The target is the bacterial [ribosomal protein bS18]-alanine N-acetyltransferase, an enzyme that acetylates the N-terminal alanine of that ribosomal protein.

Target sequence: MEMPQKSPKVQIRPMKSEDLPAVLRIERETFSNPWSSRELVAAMEEPDCQAIAGVVDGRLAGYAMAWFLSEEVHIGNLAVAEMHRGKNIGSALLRAILKKAEGAHVARLTLEVRASNEAAQALYRAHGFREVAIRKAYYLRPREDALVMMKGL

The starting binder has 63 residues, with two helices joined by a loop: NEYEEIIEILKEIEKILTYILIDLMKNRNSENSDEEVELVMELLKKYRGMREEVEKLLREEEQ

Predicted starting complex, target first:
Amino acid sequence: MEMPQKSPKVQIRPMKSEDLPAVLRIERETFSNPWSSRELVAAMEEPDCQAIAGVVDGRLAGYAMAWFLSEEVHIGNLAVAEMHRGKNIGSALLRAILKKAEGAHVARLTLEVRASNEAAQALYRAHGFREVAIRKAYYLRPREDALVMMKGL
Amino acid sequence: NEYEEIIEILKEIEKILTYILIDLMKNRNSENSDEEVELVMELLKKYRGMREEVEKLLREEEQ
């Protein structure tokens, strides 16, 4: 019996305008209050926003958006298409952001995550993020607290 | 240096506006969030332009 194959190879690259339909599909399946196409375009046009895509077999499998603000990076969104979860794509996206943050000599990274989202929290803890605060009733639909997580560099 | 102090203040304003933008997008109300996002984006452009102008003045002073 042969050993299982390794995880699929993930290509990380800058997000392109052509990715927006696939990004919107992932947004709608991942978040109860997804960003609009107008908001995504606006965010991609911001000079401080770094948007990256995770590609598997020529198809968008995930994405992340992070803002580089002087001494810190704020991760606004990180999501993986449902059919591609469990394949380390979230880790690949997060590592790419961390590499960019290290190269930019920022002091820390921050993010918010739903208190109930144990999978995302585990991902961030595995990369050295720690819970530092709670934003009460931050999320809507449903209303839920956010954990604020931070990694020092 | 007064230019460096002004630049730091403008960076703080831009940071606050960016967090407001992100919060609006993550918790958007379907009818009002587009208008609020556009307003915050306009403010960001204004303060970024001010900072870039002050940074230019600082470079000219250092020559």

The site spans the target's helical stretch from Arg38 to Ala43, strands bearing Trp67, Leu69, Glu72, His74 and Glu112, and loops bearing Trp35, Glu46, Asp48 and Tyr138. Every structure and binding change described here is computed, reflecting how a predictive model judges each variant's interface, and none is measured.

## Candidate 1: Tyr19Asn, Met25Tyr, Met41Asn

With Tyr19Asn, Met25Tyr and Met41Asn, the binder ranks far worse than the starting design, which is retained. In that design, Tyr19 on the first helix lies against the target's Leu69, Glu72 and His74 and hydrogen-bonds to Glu72 and Thr110. Binder Met25 rests on the target's Trp35 and Glu39, and Met41, on the second helix, meets its Ala42 and Glu46. The variant cannot be placed reliably. Asparagine probably lacks the reach of Tyr19, but the mutations cannot be judged separately.

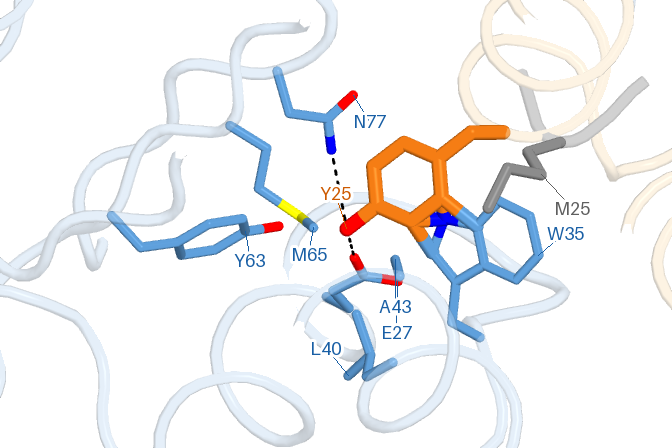
Met25Tyr is shown with the old side chain in gray, the new one in orange and target residues, including Trp35, Leu40 and Ala43, in blue. Dashes in these pictures mark polar contacts in a single prediction; the description keeps to bonds found in a majority of the models.

## Candidate 2: Glu14Ile, Thr18Val, Met41Gln

Combining Glu14Ile, Thr18Val and Met41Gln is expected to enhance affinity, and all three are carried forward. Ile14 removes a negative charge near the target's Asp48, which gains a salt bridge with binder Arg48. Val18 keeps threonine's contacts with the target's Trp67 and Leu69 while offering them a wholly nonpolar surface. Gln41 only grazes the target's Ala42 and Glu46. Less repulsion and a better hydrophobic match are plausible causes, though neither is isolated.

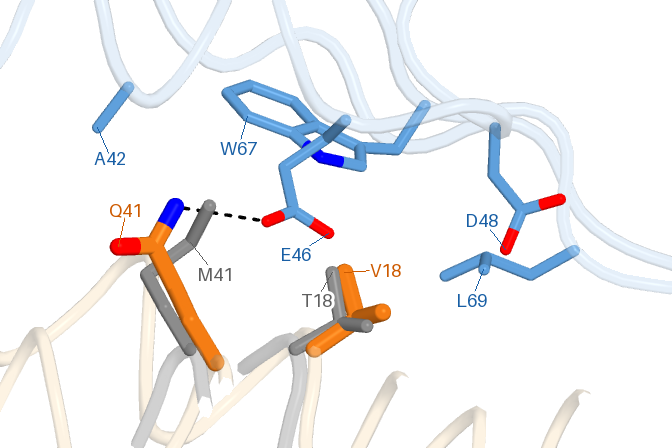
Thr18Val and Met41Gln are shown with the target's Ala42, Glu46, Asp48, Trp67 and Leu69.

## Candidate 3: Ser30Ala

Ser30Ala leaves predicted affinity about the same and is not kept. Neither side chain at this loop position has a lasting contact with the target. Elsewhere, binder Met25 reaches the target's Trp67 and Lys26 bonds to its Gly76 backbone, without evident benefit.

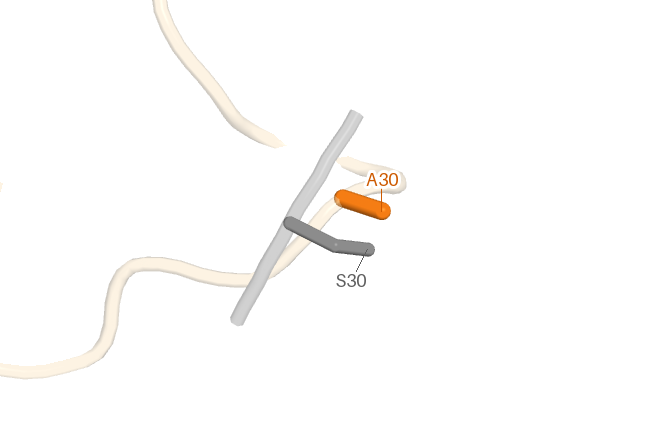
Ser30Ala is shown with no target residue close enough to draw.

## Candidate 4: Glu55Ile

The Glu55Ile variant ranks level with the best design so far and is set aside. This second-helix position makes no consistent target contact before or after, so the added hydrophobic surface appears to have no partner.

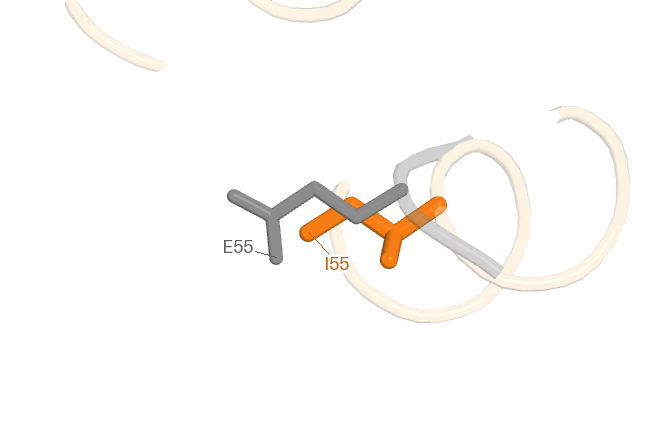
Glu55Ile appears alone, with no target residue near enough to include.

## Candidate 5: Ile14Met

Ile14Met gives a poorer predicted binder, so isoleucine stays. Both side chains just brush the target's Asp48, and binder Gln41 even gains a hydrogen bond to the target's Ala42 backbone. The contacts do not explain the decline.

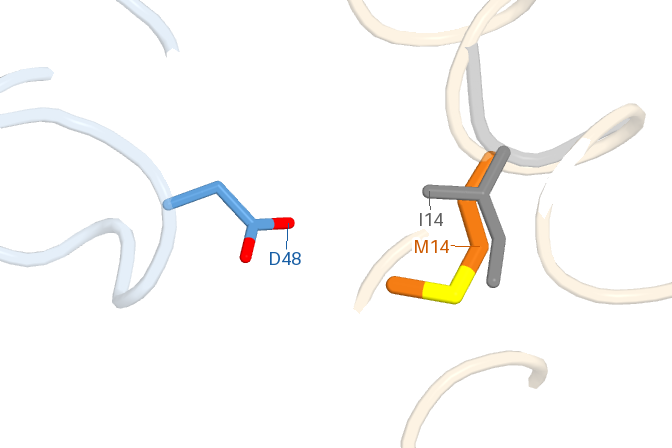
Ile14Met is shown beside the target's Asp48.

## Candidate 6: Gln41Arg

Gln41Arg makes little difference to the ranking and is not adopted. Where glutamine makes only glancing contact, arginine lies against the target's Ala42 and forms salt bridges with Glu45 and Glu46. The charges are complementary, but such pairs may repay little more than the cost of shedding water.

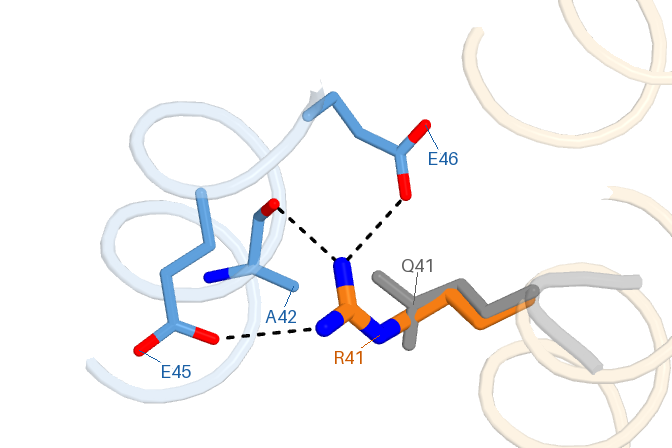
Gln41Arg is shown with the target's Ala42, Glu45 and Glu46.

## Candidate 7: Lys26Gln

Predicted affinity is essentially unchanged by Lys26Gln, and lysine remains. At the end of the first helix, both side chains lie against the target's Trp35 and Tyr138. Glutamine exchanges the salt bridge with target Glu112 for a hydrogen bond to the Gly76 backbone, suggesting that the positive charge is replaceable.

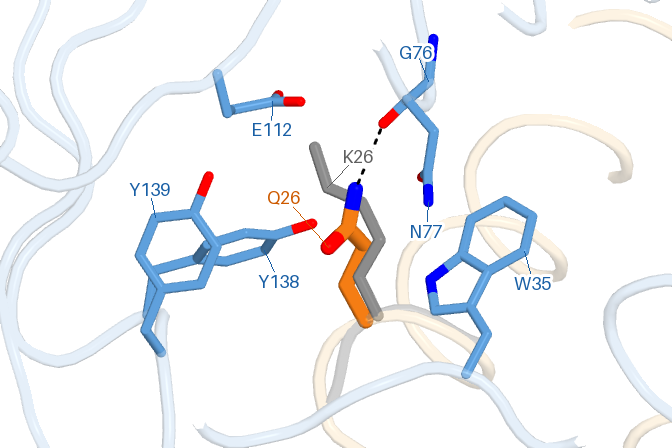
Lys26Gln is shown with the target's Trp35, Gly76, Glu112 and Tyr138.

## Candidate 8: Lys26Asn

Lys26Asn ranks better and becomes the best design so far. Asparagine also gives up the salt bridge with target Glu112, but it hydrogen-bonds to Trp35 and Tyr138 while staying against the Tyr138 ring. Binder Met25 gains contact with the target's Trp67, and Gln41 with its Ala42. One methylene shorter than glutamine, asparagine seems to hold its amide at a suitable distance for the two aromatic residues.

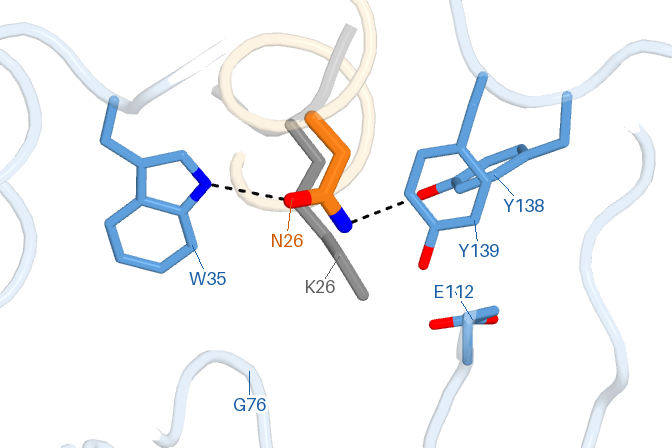
Lys26Asn is shown with the target's Trp35, Glu112, Tyr138 and Tyr139.

## Candidate 9: Met25Phe

Met25Phe yields a better predicted binder and is carried forward. Phenylalanine keeps methionine's contacts with the target's Trp35, Glu39 and Trp67 and extends to Ala42 and Ala43. A broad, rigid ring probably fills this largely nonpolar patch more completely, outweighing binder Gln41's lost contact with target Ala42 and lost hydrogen bond to Glu46.

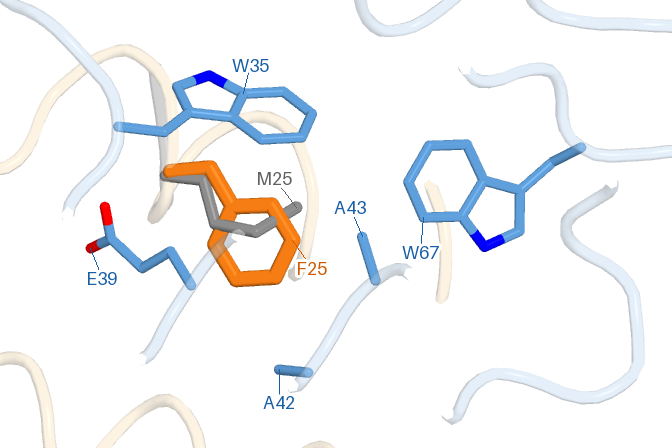
Met25Phe is shown among the target's Trp35, Glu39, Ala42, Ala43 and Trp67.

## Candidate 10: Leu21Phe

Leu21Phe is expected to reduce affinity, and leucine is retained. Leucine, on the first helix, rests against the target's Glu46, while phenylalanine also reaches Ala42, Ala43 and Trp67. Binder Phe25, one turn away, loses both alanines, and Lys15 loses its salt bridge with target Glu72. The two rings appear to compete for one patch.

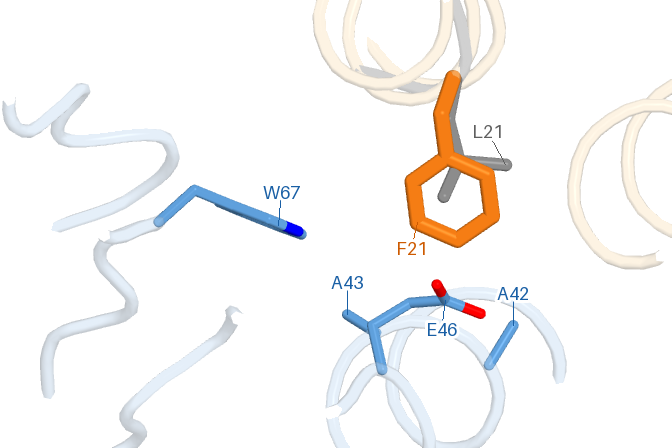
Leu21Phe is shown with the target's Ala42, Ala43, Glu46 and Trp67.

## Candidate 11: Asn26Tyr

With Asn26Tyr the design ranks worse, so the mutation is dropped. Asparagine hydrogen-bonds to the target's Trp35 and Tyr138 and touches Tyr139. Tyrosine instead occupies the patch formed by Trp35, Glu39, Ala42, Ala43 and Trp67. Binder Phe25 leaves the target's Trp35 and Ala43 and meets its Arg38, suggesting that the larger side chain forces a less favorable pose.

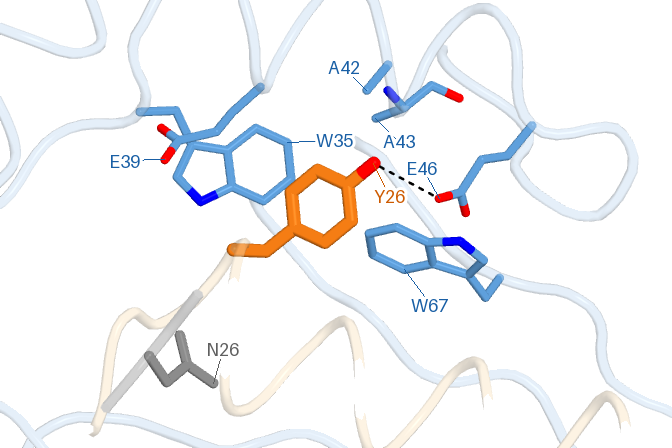
Asn26Tyr is shown with the old binder laid onto the new pose, near the target's Trp35, Glu39, Ala43 and Trp67.

## Candidate 12: Leu21Asn, Asn27Tyr, Arg28His

Together, Leu21Asn, Asn27Tyr and Arg28His make a much poorer predicted binder, and none is kept. Asn21 hydrogen-bonds to the target's Glu46 in place of leucine's packing. In the binder's loop, Tyr27 touches the target's Tyr138 and Leu140 but loses the bond to the Tyr138 backbone. His28 bonds to target Asn33 but lacks arginine's salt bridge with Glu39. Binder Phe25 also loses the target's Ala42, Ala43 and Trp67, so the damage may be spread across the interface.

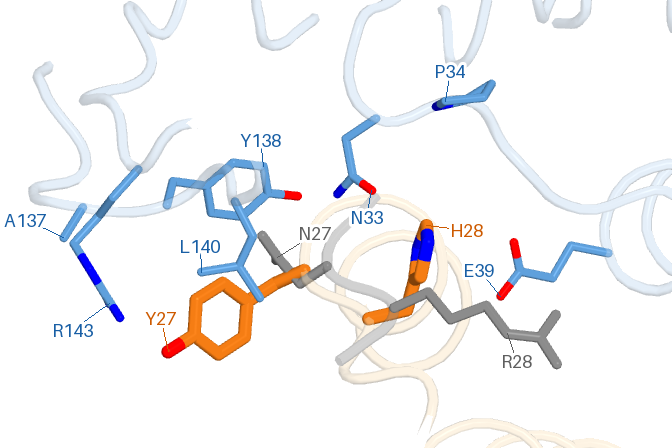
Arg28His and Asn27Tyr are shown with the target's Asn33, Glu39, Tyr138 and Leu140.

## Candidate 13: Asn26Val

Asn26Val is expected to reduce affinity sharply and is discarded. Valine still touches the target's Tyr138 and Tyr139, but its side chain cannot hydrogen-bond to Trp35 or Tyr138. Binder Phe25 loses target Trp67, and Arg28 loses its backbone bond to target Arg141. Small size alone seems insufficient here, and valine's branching may also disturb the end of the helix.

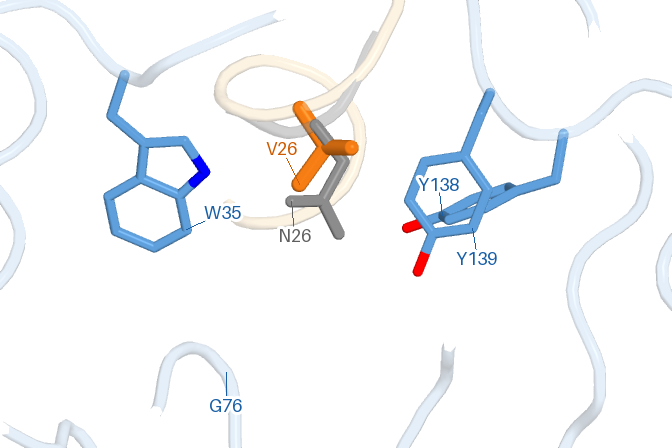
Asn26Val is shown with the target's Trp35, Gly76, Tyr138 and Tyr139.

## Candidate 14: Asp23Phe, Phe25Met, Leu44Ile

Asp23Phe, Phe25Met and Leu44Ile together rank about even with the best design so far, which stands. Phe23 stays against the target's Tyr138 and removes a like charge near Glu112, but forfeits aspartate's salt bridge with Arg135 and hydrogen bond to Tyr138. Met25 retains only the target's Trp35 and Glu39, and position 44 remains marginal to its Glu46. Since phenylalanine outranks methionine at position 25 in candidate 9, the other mutations may be compensating.

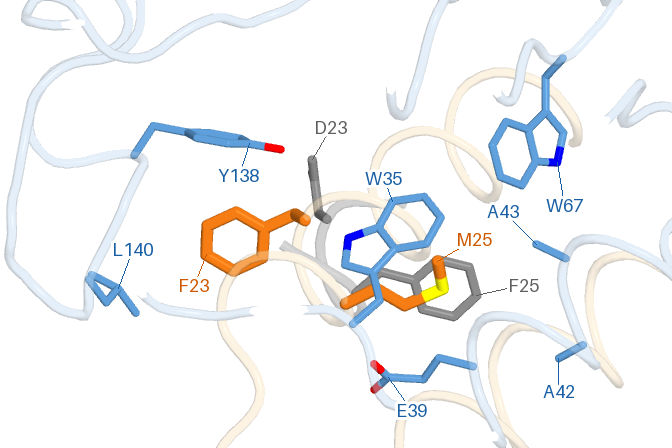
Phe25Met and Asp23Phe are shown with the target's Trp35, Glu39, Trp67 and Tyr138.

## Candidate 15: Asn27Leu, Arg28Trp, Gln41Asn

The variant carrying Asn27Leu, Arg28Trp and Gln41Asn ranks far worse and is not kept. Its placement is too uncertain to describe new contacts. Leucine and tryptophan replace loop residues that bond to the target's Tyr138 backbone and pair with its Glu39, whereas Gln41 only skims target Ala42. As in candidate 12, the loop is the likelier cause, though this is not isolated.

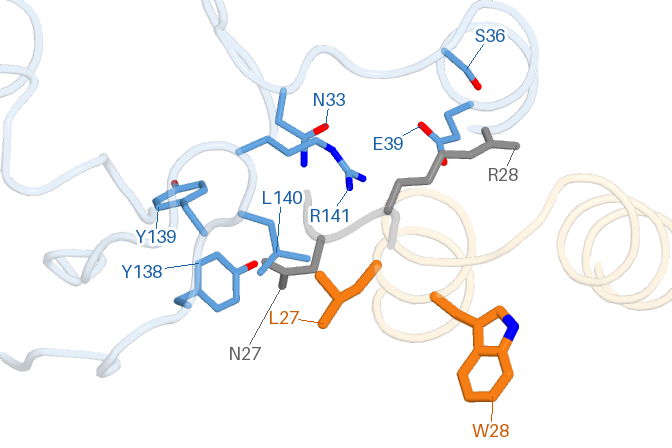
Arg28Trp and Asn27Leu are shown with the variant laid onto the earlier design's pose, near the target's Asn33, Glu39, Tyr138 and Arg141.

## Candidate 16: Lys11His, Leu21Glu, Asp23Ser

Lys11His, Leu21Glu and Asp23Ser are jointly expected to reduce affinity and are left behind. His11 makes fuller contact with the target's Ser70 than lysine does, but Glu21 puts a negative charge beside its Glu46. Ser23 still touches target Tyr138 but loses the hydrogen bond to it and the salt bridge with Arg135. Binder Phe25 again leaves the target's Ala42, Ala43 and Trp67. Repulsion and lost contacts may both contribute.

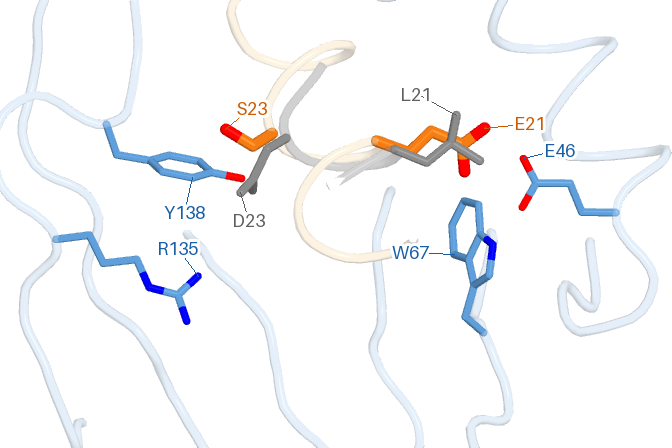
Asp23Ser and Leu21Glu are shown with the target's Glu46, Trp67, Arg135 and Tyr138.

## Candidate 17: Ile22Tyr

Ile22Tyr produces a far poorer predicted binder, and isoleucine stays. Tyrosine keeps this first-helix position's contacts with the target's Trp67 and His74 and adds a hydrogen bond to Glu112. However, binder Asn26 loses its packing against the target's Tyr138 and Tyr139, and Asn27 its bond to the Tyr138 backbone. The longer side chain probably pushes this end of the helix out of place.

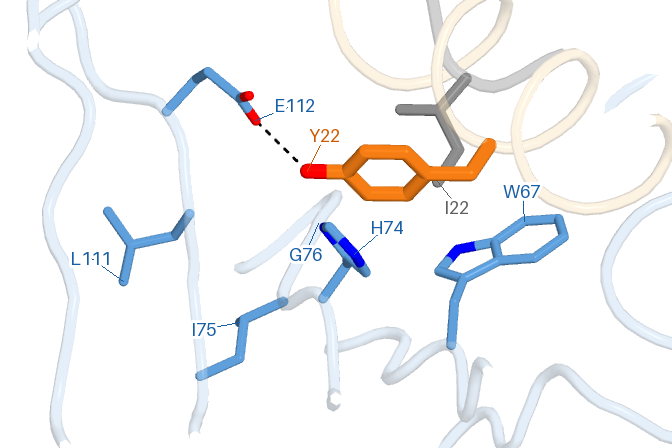
Ile22Tyr is shown with the target's Trp67, His74, Gly76 and Glu112.

## What this target favors

The best design overall is candidate 9, which carries Glu14Ile, Thr18Val, Met25Phe, Lys26Asn and Met41Gln. It ranks far better than the start, and its interface is predicted with confidence.

Final sequence: NEYEEIIEILKEIIKILVYILIDLFNNRNSENSDEEVELVQELLKKYRGMREEVEKLLREEEQ

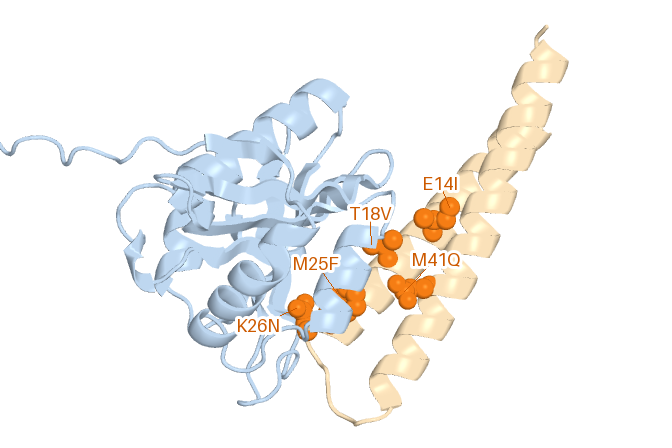
The final complex is shown with the target in pale blue, the binder in pale orange and the side chains that differ from the start as orange spheres.

The predictions favor an interface carried mainly by the binder's first helix and adjoining loop. Compact nonpolar Val18 and Ile22 suit the target's Trp67, while Phe25 covers the patch running from its Trp35 to Ala42 and Ala43. Position 26 does best with asparagine, whose short amide bonds to the target's Trp35 and Tyr138. Isoleucine outranks methionine at position 14.

Polar contacts surround this core. Binder Lys15 and Tyr19 engage the target's Glu72, Asp23 its Arg135, Asn27 its Tyr138 backbone, Arg28 its Glu39, Asp34 its Arg38, and Arg48 its Glu46 and Asp48. These are reasonable to preserve, although none is tested alone and Asp23 can be replaced in one combination without net loss.

The predictions disfavor aromatic bulk at binder positions 21, 22 and 26, and valine at 26. Less certainly, they argue against acidic residues facing the target's Glu46 or Asp48 and against replacing Asn27 and Arg28 together. The single mutations tried at positions 30, 41 and 55 make little difference. New contacts appear worthwhile only when Phe25 and Asn26 keep theirs.